Biochemist: The starting design is a 93-residue minibinder against a HigA family addiction module antidote protein from Bacteroidota.

Target: MNRKIKHNTHPGELFREEIINAYGLTITEVAEMLGVTRPAISNLVNEKAGMSPMMALRIAKVFGGNAALWVRMQATYDLREAESNWENIKLKPYKQAQIA

Starting design: MSKKELKKLRKYLREGYKDYMEQAKSVGENGKVQLKGNLVRYKLILKKYLKKVKNPDFKAELKEFYDNSIRTIMELLGHSEEEIKARLAIEDQ

Backbone model:
Amino acid sequence: MNRKIKHNTHPGELFREEIINAYGLTITEVAEMLGVTRPAISNLVNEKAGMSPMMALRIAKVFGGNAALWVRMQATYDLREAESNWENIKLKPYKQAQIA
Amino acid sequence: MSKKELKKLRKYLREGYKDYMEQAKSVGENGKVQLKGNLVRYKLILKKYLKKVKNPDFKAELKEFYDNSIRTIMELLGHSEEEIKARLAIEDQ
């Protein structure tokens, strides 16, 4: 059992589990409810596409909750994915503190 | 599953529940994002064992943990109390 907060959570995982699976819905039914294509839902729940702001708005309208929280989850996911490659990038800070 | 294995499982699930509910009270905004994902995974573990466990007292305890995990996840996603109550009613049939 995993009790540590460490995993990088894609918004598609929560959407799949807390909406689709929780309500026993099919991808086709969800696509119709949200007014989007079936591939748009499939790609999101398979974590092949990110949660767009428009999708977050549609989800919040139909299923409740707060669209901003979905958008934040996507931003956090993207940052953590970028951080996995960060140690290979060597940059120097801009020397703004030299003004005194 | 032996009595010994069930006792270890029950202790493990209780410890996990306590940890996640404590985190839910204290984490900052970025920690809430990670907590949501980990709570979803924990909730799925609870659902799995809720189907397997036959002991009535243990099953009732798992049901409580499961329902409270749903509520906490929904609170972290900004759902209203009305939406949470409706969702929990579905779980009760």
């Amino acid at each position: 059992m995993n009790r540590k907060i460490k995993h990088n959570t894609h918004p598609g995982e929560l959407f799949r589990e807390e909406i689709i699976n929780a309500y026993g819905l099919t991808i086709t039914e969800v696509a119709e409810m949200l007014g989007v294509t079936r591939p748009a839902i499939s790609n999101l729940v398979n974590e092949k596409a990110g949660m767009s702001p428009m999708m977050a708005l549609r989800i919040a309208k139909v299923f409740g909750g707060n669209a901003a929280l979905w958008v934040r989850m996507q931003a956090t996911y993207d940052l953590r994915e970028a951080e996995s490659n960060w140690e290979n990038i060597k940059l120097k800070p801009y020397k703004q503190a030299q003004i005194a | 599953m032996s009595k010994k294995e069930l006792k270890k499982l029950r202790k493990y699930l209780r410890e996990g529940y306590k940890d996640y509910m404590e985190q839910a009270k204290s984490v900052g905004e970025n920690g809430k994002v990670q907590l949501k994902g980990n709570l979803v995974r924990y909730k799925l573990i609870l659902k799995k064992y809720l189907k397997k466990v036959k002991n009535p007292d243990f099953k009732a305890e798992l049901k409580e943990f499961y329902d409270n995990s749903i509520r906490t996840i929904m609170e972290l996603l900004g759902h209203s109390e009305e939406e949470i109550k409706a969702r929990l009613a579905i779980e009760d049939q």

How does it sit?

Structural biologist: All structures and binding outcomes here are computed predictions, not assay results. The binder's second helix lays Val33, Lys36 and Val40 across the target's Leu14, Met73 and Thr76. Around them, binder Glu29, Arg41 and Lys43 form salt bridges with target Arg72, Glu13 and Glu18, respectively. The third helix, a loop and the fourth helix cover the target's Trp70, Gly64–Asn66 loop and Tyr23.

Biochemist: Does the binder's first step, p.Gln34Met/p.His79Thr/p.Arg87Ile, leave binding intact?

Structural biologist: No, it severely impairs predicted binding. Originally, Gln34 hydrogen-bonds to target Arg80, His79 to the target's Gly65 backbone, and Arg87 rests against target Tyr23. The variant cannot be placed reliably, and no single substitution can be blamed. The starting design remains the incumbent, our best so far and the basis for the next step.

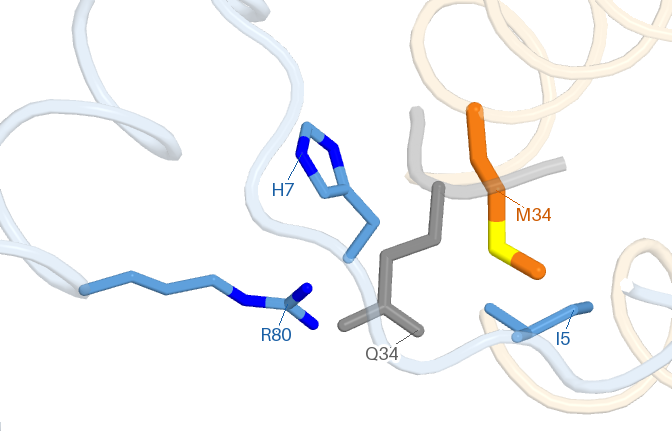
p.Gln34Met overlaid on the earlier pose near target Ile5, His7 and Arg80, with the old side chain gray, the new orange and target residues blue. Throughout, dashed lines are the polar contacts of just the one model drawn; a bond that most other predictions lack is treated as absent in the text.

Biochemist: What's the effect of p.Val33Ala on binding?

Structural biologist: Positive, and strongly so in the prediction. Valine touches target Met73 and Thr76; alanine keeps only Thr76. Meanwhile, binder Lys36 reaches target Met73, and binder Gln34 and Glu83 gain hydrogen bonds to target Thr9 and Gly65. The benefit may come from these other residues settling better. This becomes the incumbent.

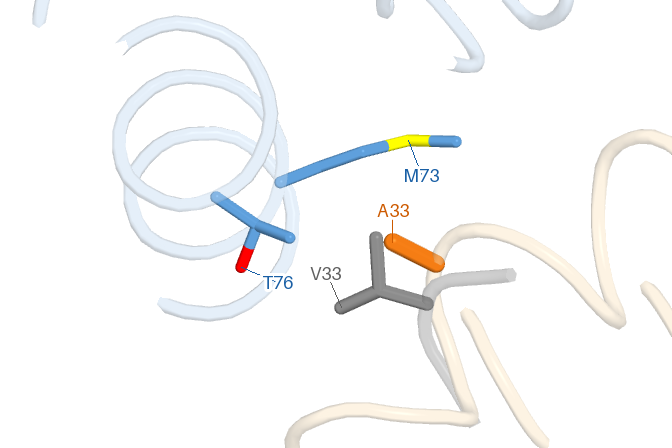
p.Val33Ala beside target Met73 and Thr76.

Biochemist: Your verdict on p.Gly16Phe: a help, a hindrance, or neither?

Structural biologist: A major hindrance to predicted binding. Gly16, in the first helix, has no lasting target contact, and the variant has no dependable placement. A large ring might crowd its surroundings.

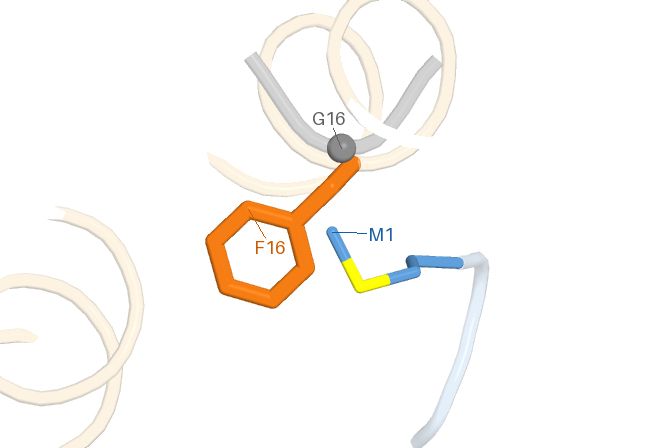
p.Gly16Phe overlaid on the earlier pose near target Met1.

Biochemist: If we make p.Leu76Pro, do we lose affinity?

Structural biologist: Yes, predicted affinity falls sharply. Either residue only grazes target Leu69, but binder Ala33, Gln34 and Lys36 lose their respective contacts with target Thr76, Thr9 and Met73. Proline lacks a backbone amide hydrogen and probably distorts the third helix, disturbing the second.

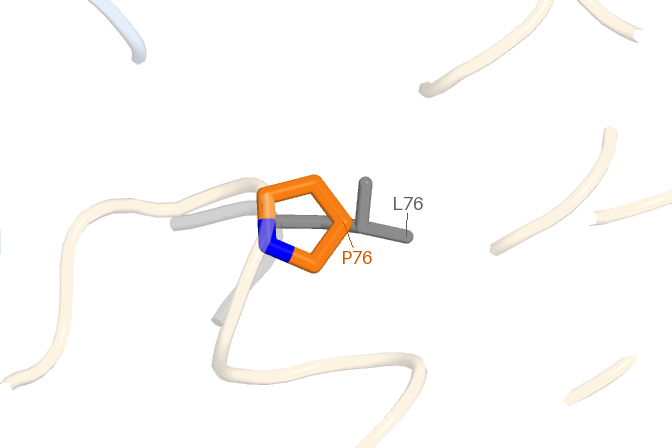
p.Leu76Pro, with no target residue close enough to draw.

Biochemist: What does p.Arg41Gly do to affinity?

Structural biologist: Reduces it greatly, as modelled. Arginine pairs with target Glu13 and both leans on and hydrogen-bonds to target His7. Glycine offers none of this and may loosen the second helix. New packing between binder Gln34 and target Arg80 does not compensate.

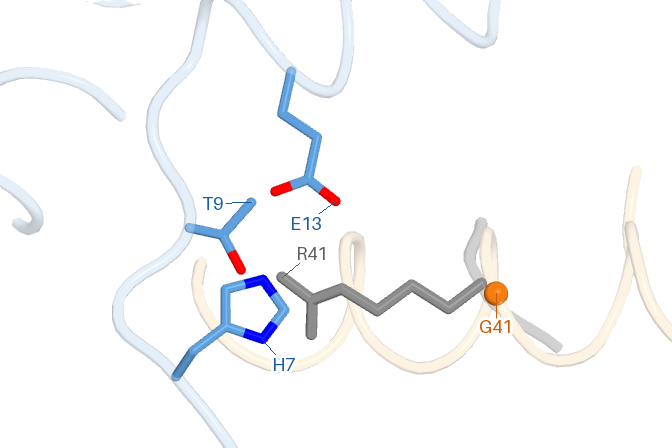
p.Arg41Gly with target His7, Thr9 and Glu13.

Biochemist: Describe the change in predicted affinity from p.His79Gln.

Structural biologist: It falls steeply. The binder's loop histidine lies against target Gly64 and Gly65, hydrogen-bonding to the latter's backbone. With glutamine, no convincing complex emerges. Glutamine can also form hydrogen bonds, so the ring's flat shape may matter against this exposed backbone.

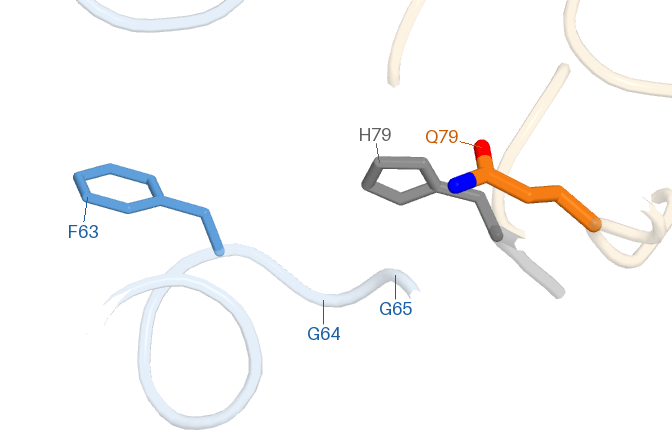
p.His79Gln overlaid on the earlier pose beside target Phe63, Gly64 and Gly65.

Biochemist: Does p.Tyr42Trp leave binding intact?

Structural biologist: No, predicted binding suffers badly, and the binder's position becomes uncertain. Tyr42, in the second helix, has no persistent target contact in the incumbent, so the contacts don't explain this.

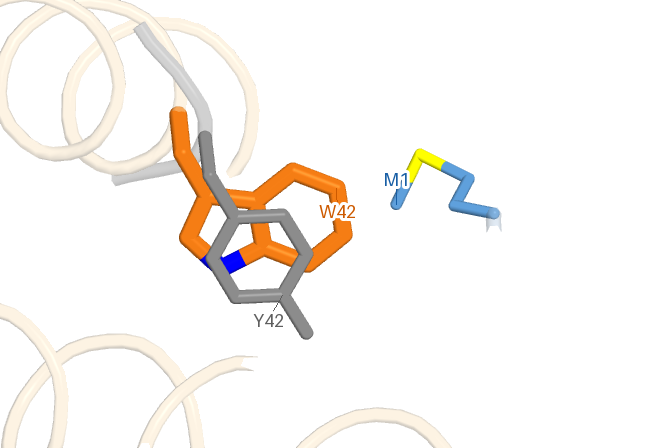
p.Tyr42Trp overlaid on the earlier pose near target Met1.

Biochemist: What's the effect of p.Gly16Thr?

Structural biologist: Neutral, by prediction. Neither residue steadily engages the target. This first-helix site apparently accepts a modest side chain, though not phenylalanine. The incumbent keeps glycine.

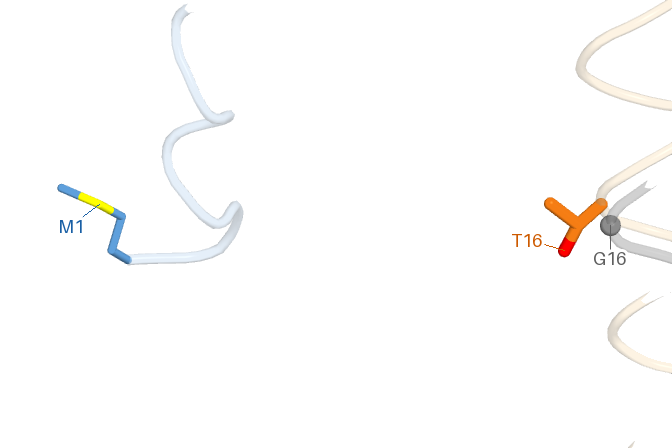
p.Gly16Thr near target Met1.

Biochemist: Is p.Glu15Tyr/p.Glu29Asp/p.Leu44Ile a help, a hindrance, or neither?

Structural biologist: A large predicted hindrance. In the incumbent, Glu15 has no regular target partner, while Glu29 and Leu44 merely brush target Arg72 and Glu17. Such light contacts don't explain why the variant lacks a credible binding arrangement, and the three effects cannot be separated.

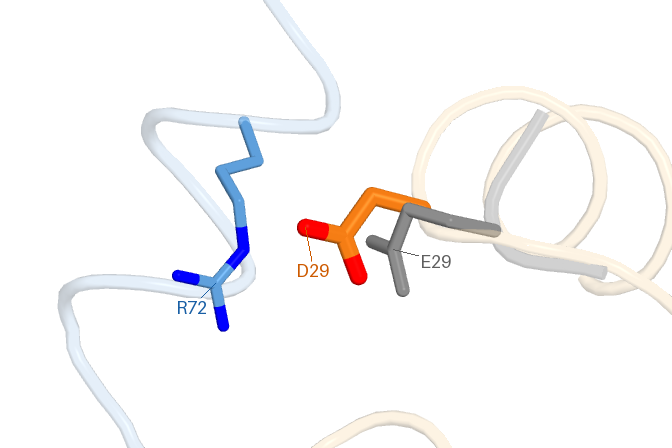
p.Glu29Asp with target Arg72.

Biochemist: Do we lose affinity with p.Gln34Asp/p.Ile73Phe/p.His79Gln?

Structural biologist: Yes, expected affinity drops heavily, with no trustworthy placement. Beforehand, Gln34 hydrogen-bonds to the target's Thr9 and His7 backbone, Ile73 meets target Glu18, and His79 covers the target's glycine pair. Since p.His79Gln is very damaging alone, it could suffice here; the other two remain unresolved.

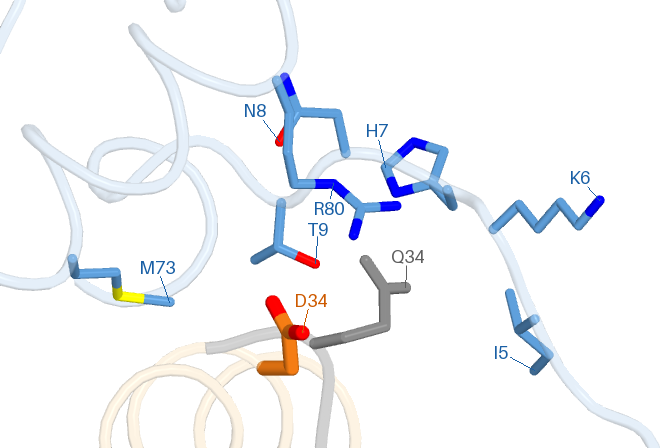
p.Gln34Asp overlaid on the earlier pose, with target residues including His7, Thr9 and Arg80.

Biochemist: What does p.Leu77Met do to affinity?

Structural biologist: Raises it, in the prediction. This third-helix position keeps its contact with target Trp70 and its backbone-to-backbone hydrogen bond with target Asn66. Methionine also reaches target Leu14 and Leu69, so its longer, flexible chain seems to fill this hydrophobic patch better. The incumbent now carries Ala33 and Met77.

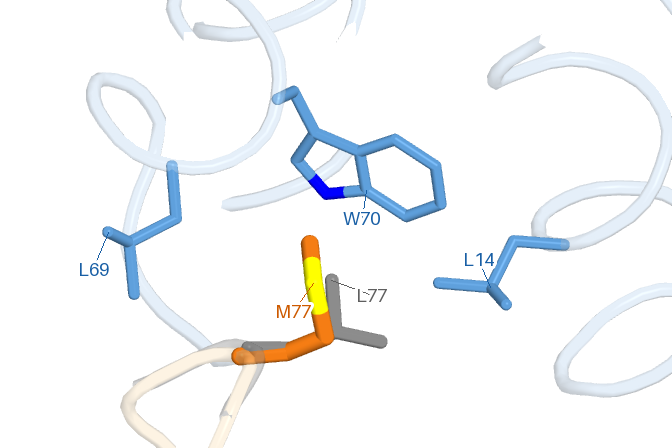
p.Leu77Met among target Leu14, Leu69 and Trp70.

Biochemist: How does predicted affinity change with p.Lys36Thr/p.Glu83Arg/p.Arg87Gln?

Structural biologist: It falls. Thr36 retains lysine's contacts with target Leu14 and Met73. In the fourth helix, Arg83 leaves the target's glycine pair to hydrogen-bond with target Tyr23, which Gln87 now only skims. The binder shifts and gains some contacts, but its Val40 loses target Leu14 and its Ile90 loses Tyr23. That rearrangement may be the cost, though no substitution is isolated.

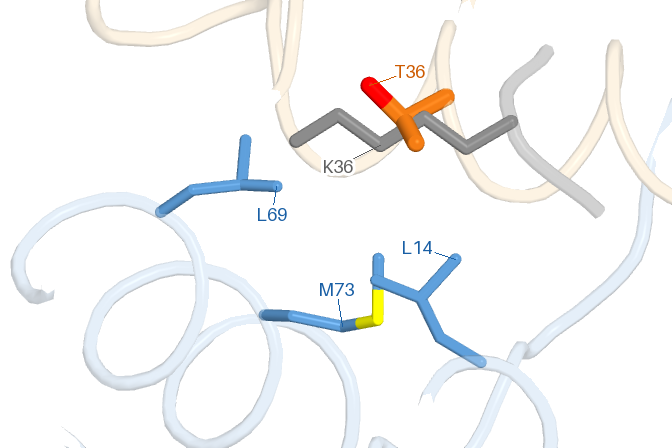
p.Lys36Thr with target Leu14, Leu69 and Met73.

Biochemist: Does binding survive p.Glu29Asp/p.Arg41Lys/p.Arg87Met intact?

Structural biologist: No, modelled binding is much poorer, and the arrangement is unresolved. In the incumbent, Glu29 and Arg41 form salt bridges with target Arg72 and Glu13, while Arg87 meets target Tyr23. The first two substitutions preserve charge but shorten reach, and the third removes a charge. Any could contribute.

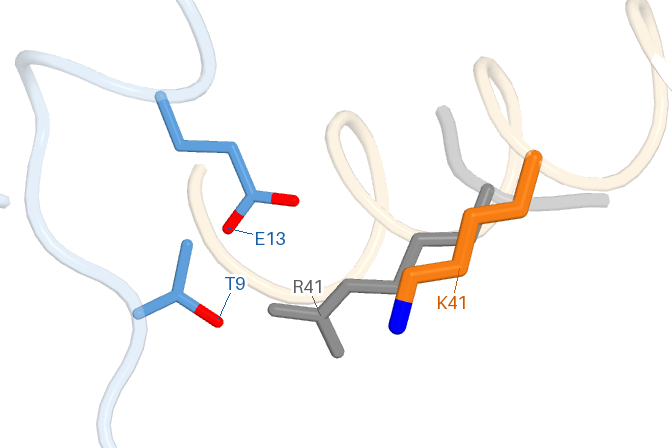
p.Arg41Lys overlaid on the earlier pose near target Thr9 and Glu13.

Biochemist: And the effect of p.Glu83Thr?

Structural biologist: Negative, by a wide predicted margin. Glutamate lies against target Gly64 and hydrogen-bonds to the Gly65 backbone; the shorter threonine just brushes target Phe63. The binder shifts, and its Lys36 loses target Leu14. Glutamate probably helps steady this particular arrangement.

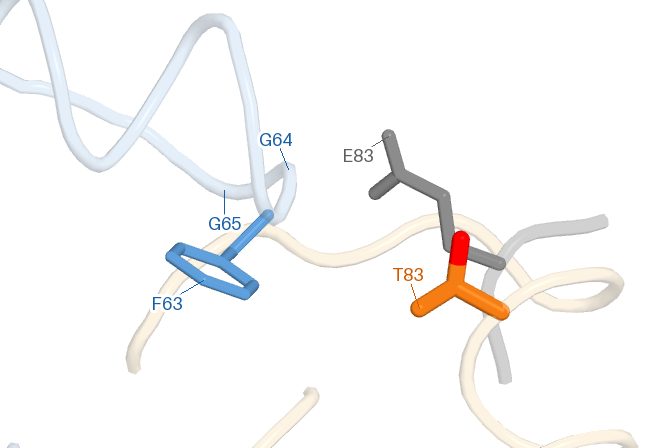
p.Glu83Thr beside target Phe63, Gly64 and Gly65.

Biochemist: What's your verdict on p.Val40Leu: help, hindrance, or neither?

Structural biologist: A hindrance to computed binding. Leucine keeps valine's contacts with target Leu14, Glu17 and Glu18 and adds Glu13, but binder Lys36 loses Leu14. The extra bulk may displace that neighbour, one helical turn away.

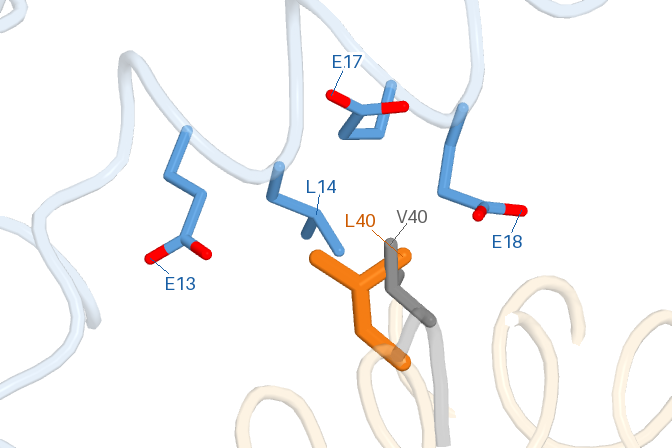
p.Val40Leu with target Glu13, Leu14, Glu17 and Glu18.

Biochemist: If we make p.Arg87Trp, do we lose affinity?

Structural biologist: Yes, predicted affinity plunges. Arginine rests on target Tyr23, whereas the tryptophan variant finds no reliable seat. A flexible, positive side chain may suit that aromatic ring and the nearby acidic surface better than a rigid indole.

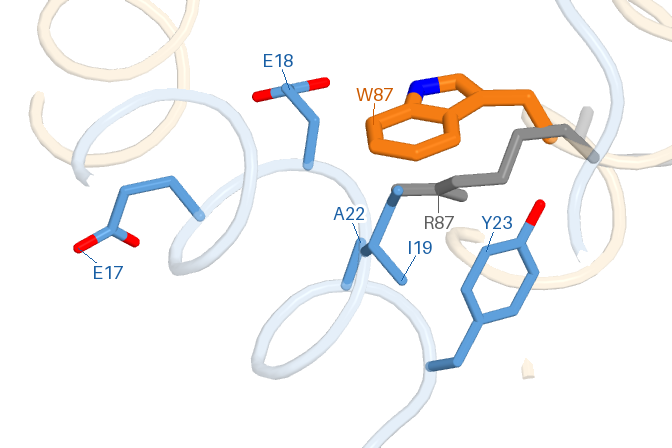
p.Arg87Trp overlaid on the earlier pose, with target residues including Glu18, Ala22 and Tyr23.

Biochemist: What does p.Glu29Tyr do to affinity?

Structural biologist: Greatly reduces it, as computed. The salt bridge with target Arg72 disappears, and the binder sits differently, with tyrosine against target Glu18 and Ile19. The charge pair plausibly helps orient the second helix.

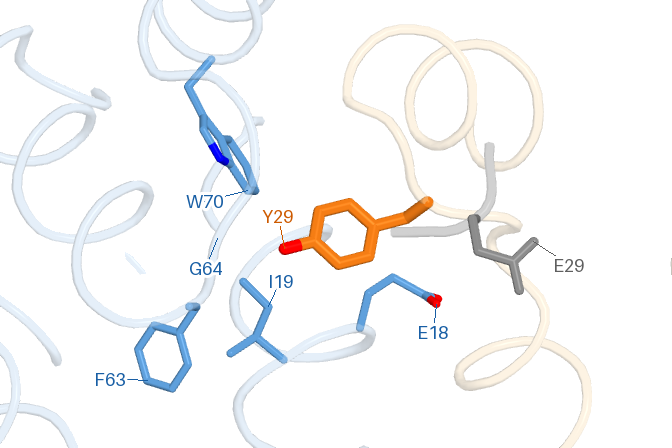
p.Glu29Tyr, with the old binder overlaid on the new pose, near target Glu18, Ile19, Phe63, Gly64 and Trp70.

Biochemist: Describe the change in predicted affinity from p.Ala33Ile/p.Lys36Leu/p.Glu83Thr.

Structural biologist: It rises. Where alanine touches only target Thr76, Ile33 also meets Leu69, Arg72 and Met73. Leu36 keeps target Leu14 and Met73 and adds Leu69. Thr83 gives up the hydrogen bond to target Gly65 and scarcely reaches Tyr23 and Phe63. The binder shifts: its Val40 loses target Leu14, but its first helix engages, Tyr12 hydrogen-bonding to the target's Met1 backbone and Asp19 pairing with target Arg3.

Since p.Glu83Thr alone is harmful, the other two substitutions apparently outweigh or remove its cost, perhaps through broader hydrophobic packing. Their shares are unknown. All three enter the incumbent.

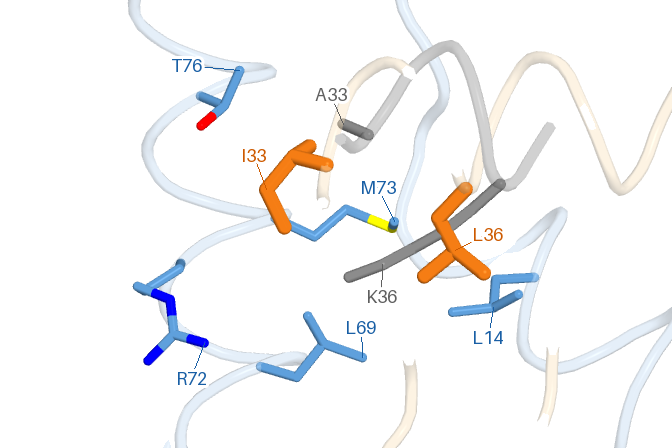
p.Ala33Ile/p.Lys36Leu with target Leu14, Leu69, Arg72, Met73 and Thr76.

Biochemist: Does p.Ile33Met leave binding intact?

Structural biologist: Yes, predicted binding is essentially untouched. Methionine meets the same target residues, Leu69, Arg72, Met73 and Thr76, suggesting that either nonpolar chain can cover this surface. The incumbent keeps isoleucine.

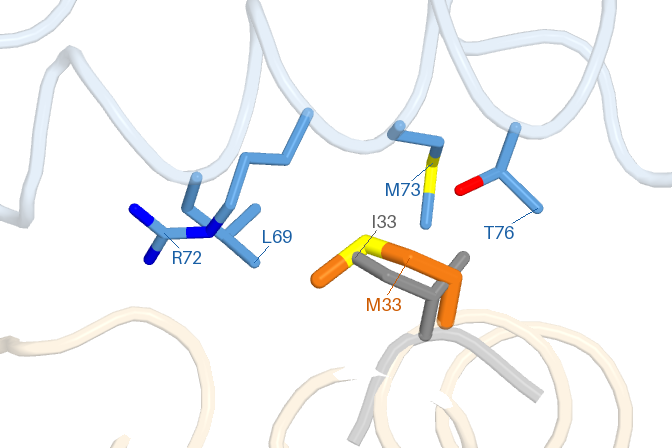
p.Ile33Met with target Leu69, Arg72, Met73 and Thr76.

Biochemist: Which design is best overall?

Structural biologist: The one carrying p.Val33Ile/p.Lys36Leu/p.Leu77Met/p.Glu83Thr relative to the start. Its predicted binding is far better than the starting design's, and its interface is modelled with confidence.

Final design: MSKKELKKLRKYLREGYKDYMEQAKSVGENGKIQLLGNLVRYKLILKKYLKKVKNPDFKAELKEFYDNSIRTIMELMGHSEETIKARLAIEDQ

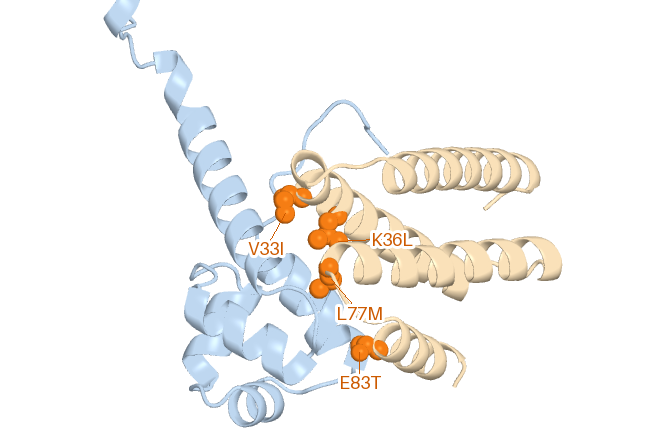
The whole final complex, with the target pale blue, the binder pale orange and side chains that differ from the start as orange spheres.

Biochemist: So what does this target want from a binder?

Structural biologist: The predictions favor a nonpolar centre over the target's Leu14, Leu69, Trp70 and Met73: methionine at binder position 77, and leucine at 36 together with isoleucine or methionine at 33. Size alone is no guide at 33, because alanine beats valine when Lys36 is present. At 40, valine is preferred to leucine.

Around that centre, they favor keeping binder Glu29 opposite target Arg72, Arg41 against target Glu13 and His7, His79 on the target's glycine loop, and Arg87 on target Tyr23. The best design also pairs its Lys43 with target Glu18 and engages target Met1 and Arg3 through its first helix, though no step isolates those contacts.

They disfavor proline at binder position 76 and bulkier aromatics at 16, 29, 42 and 87. Glu83 is worth keeping unless positions 33 and 36 change with it, so a substitution here has to be judged alongside the others it accompanies.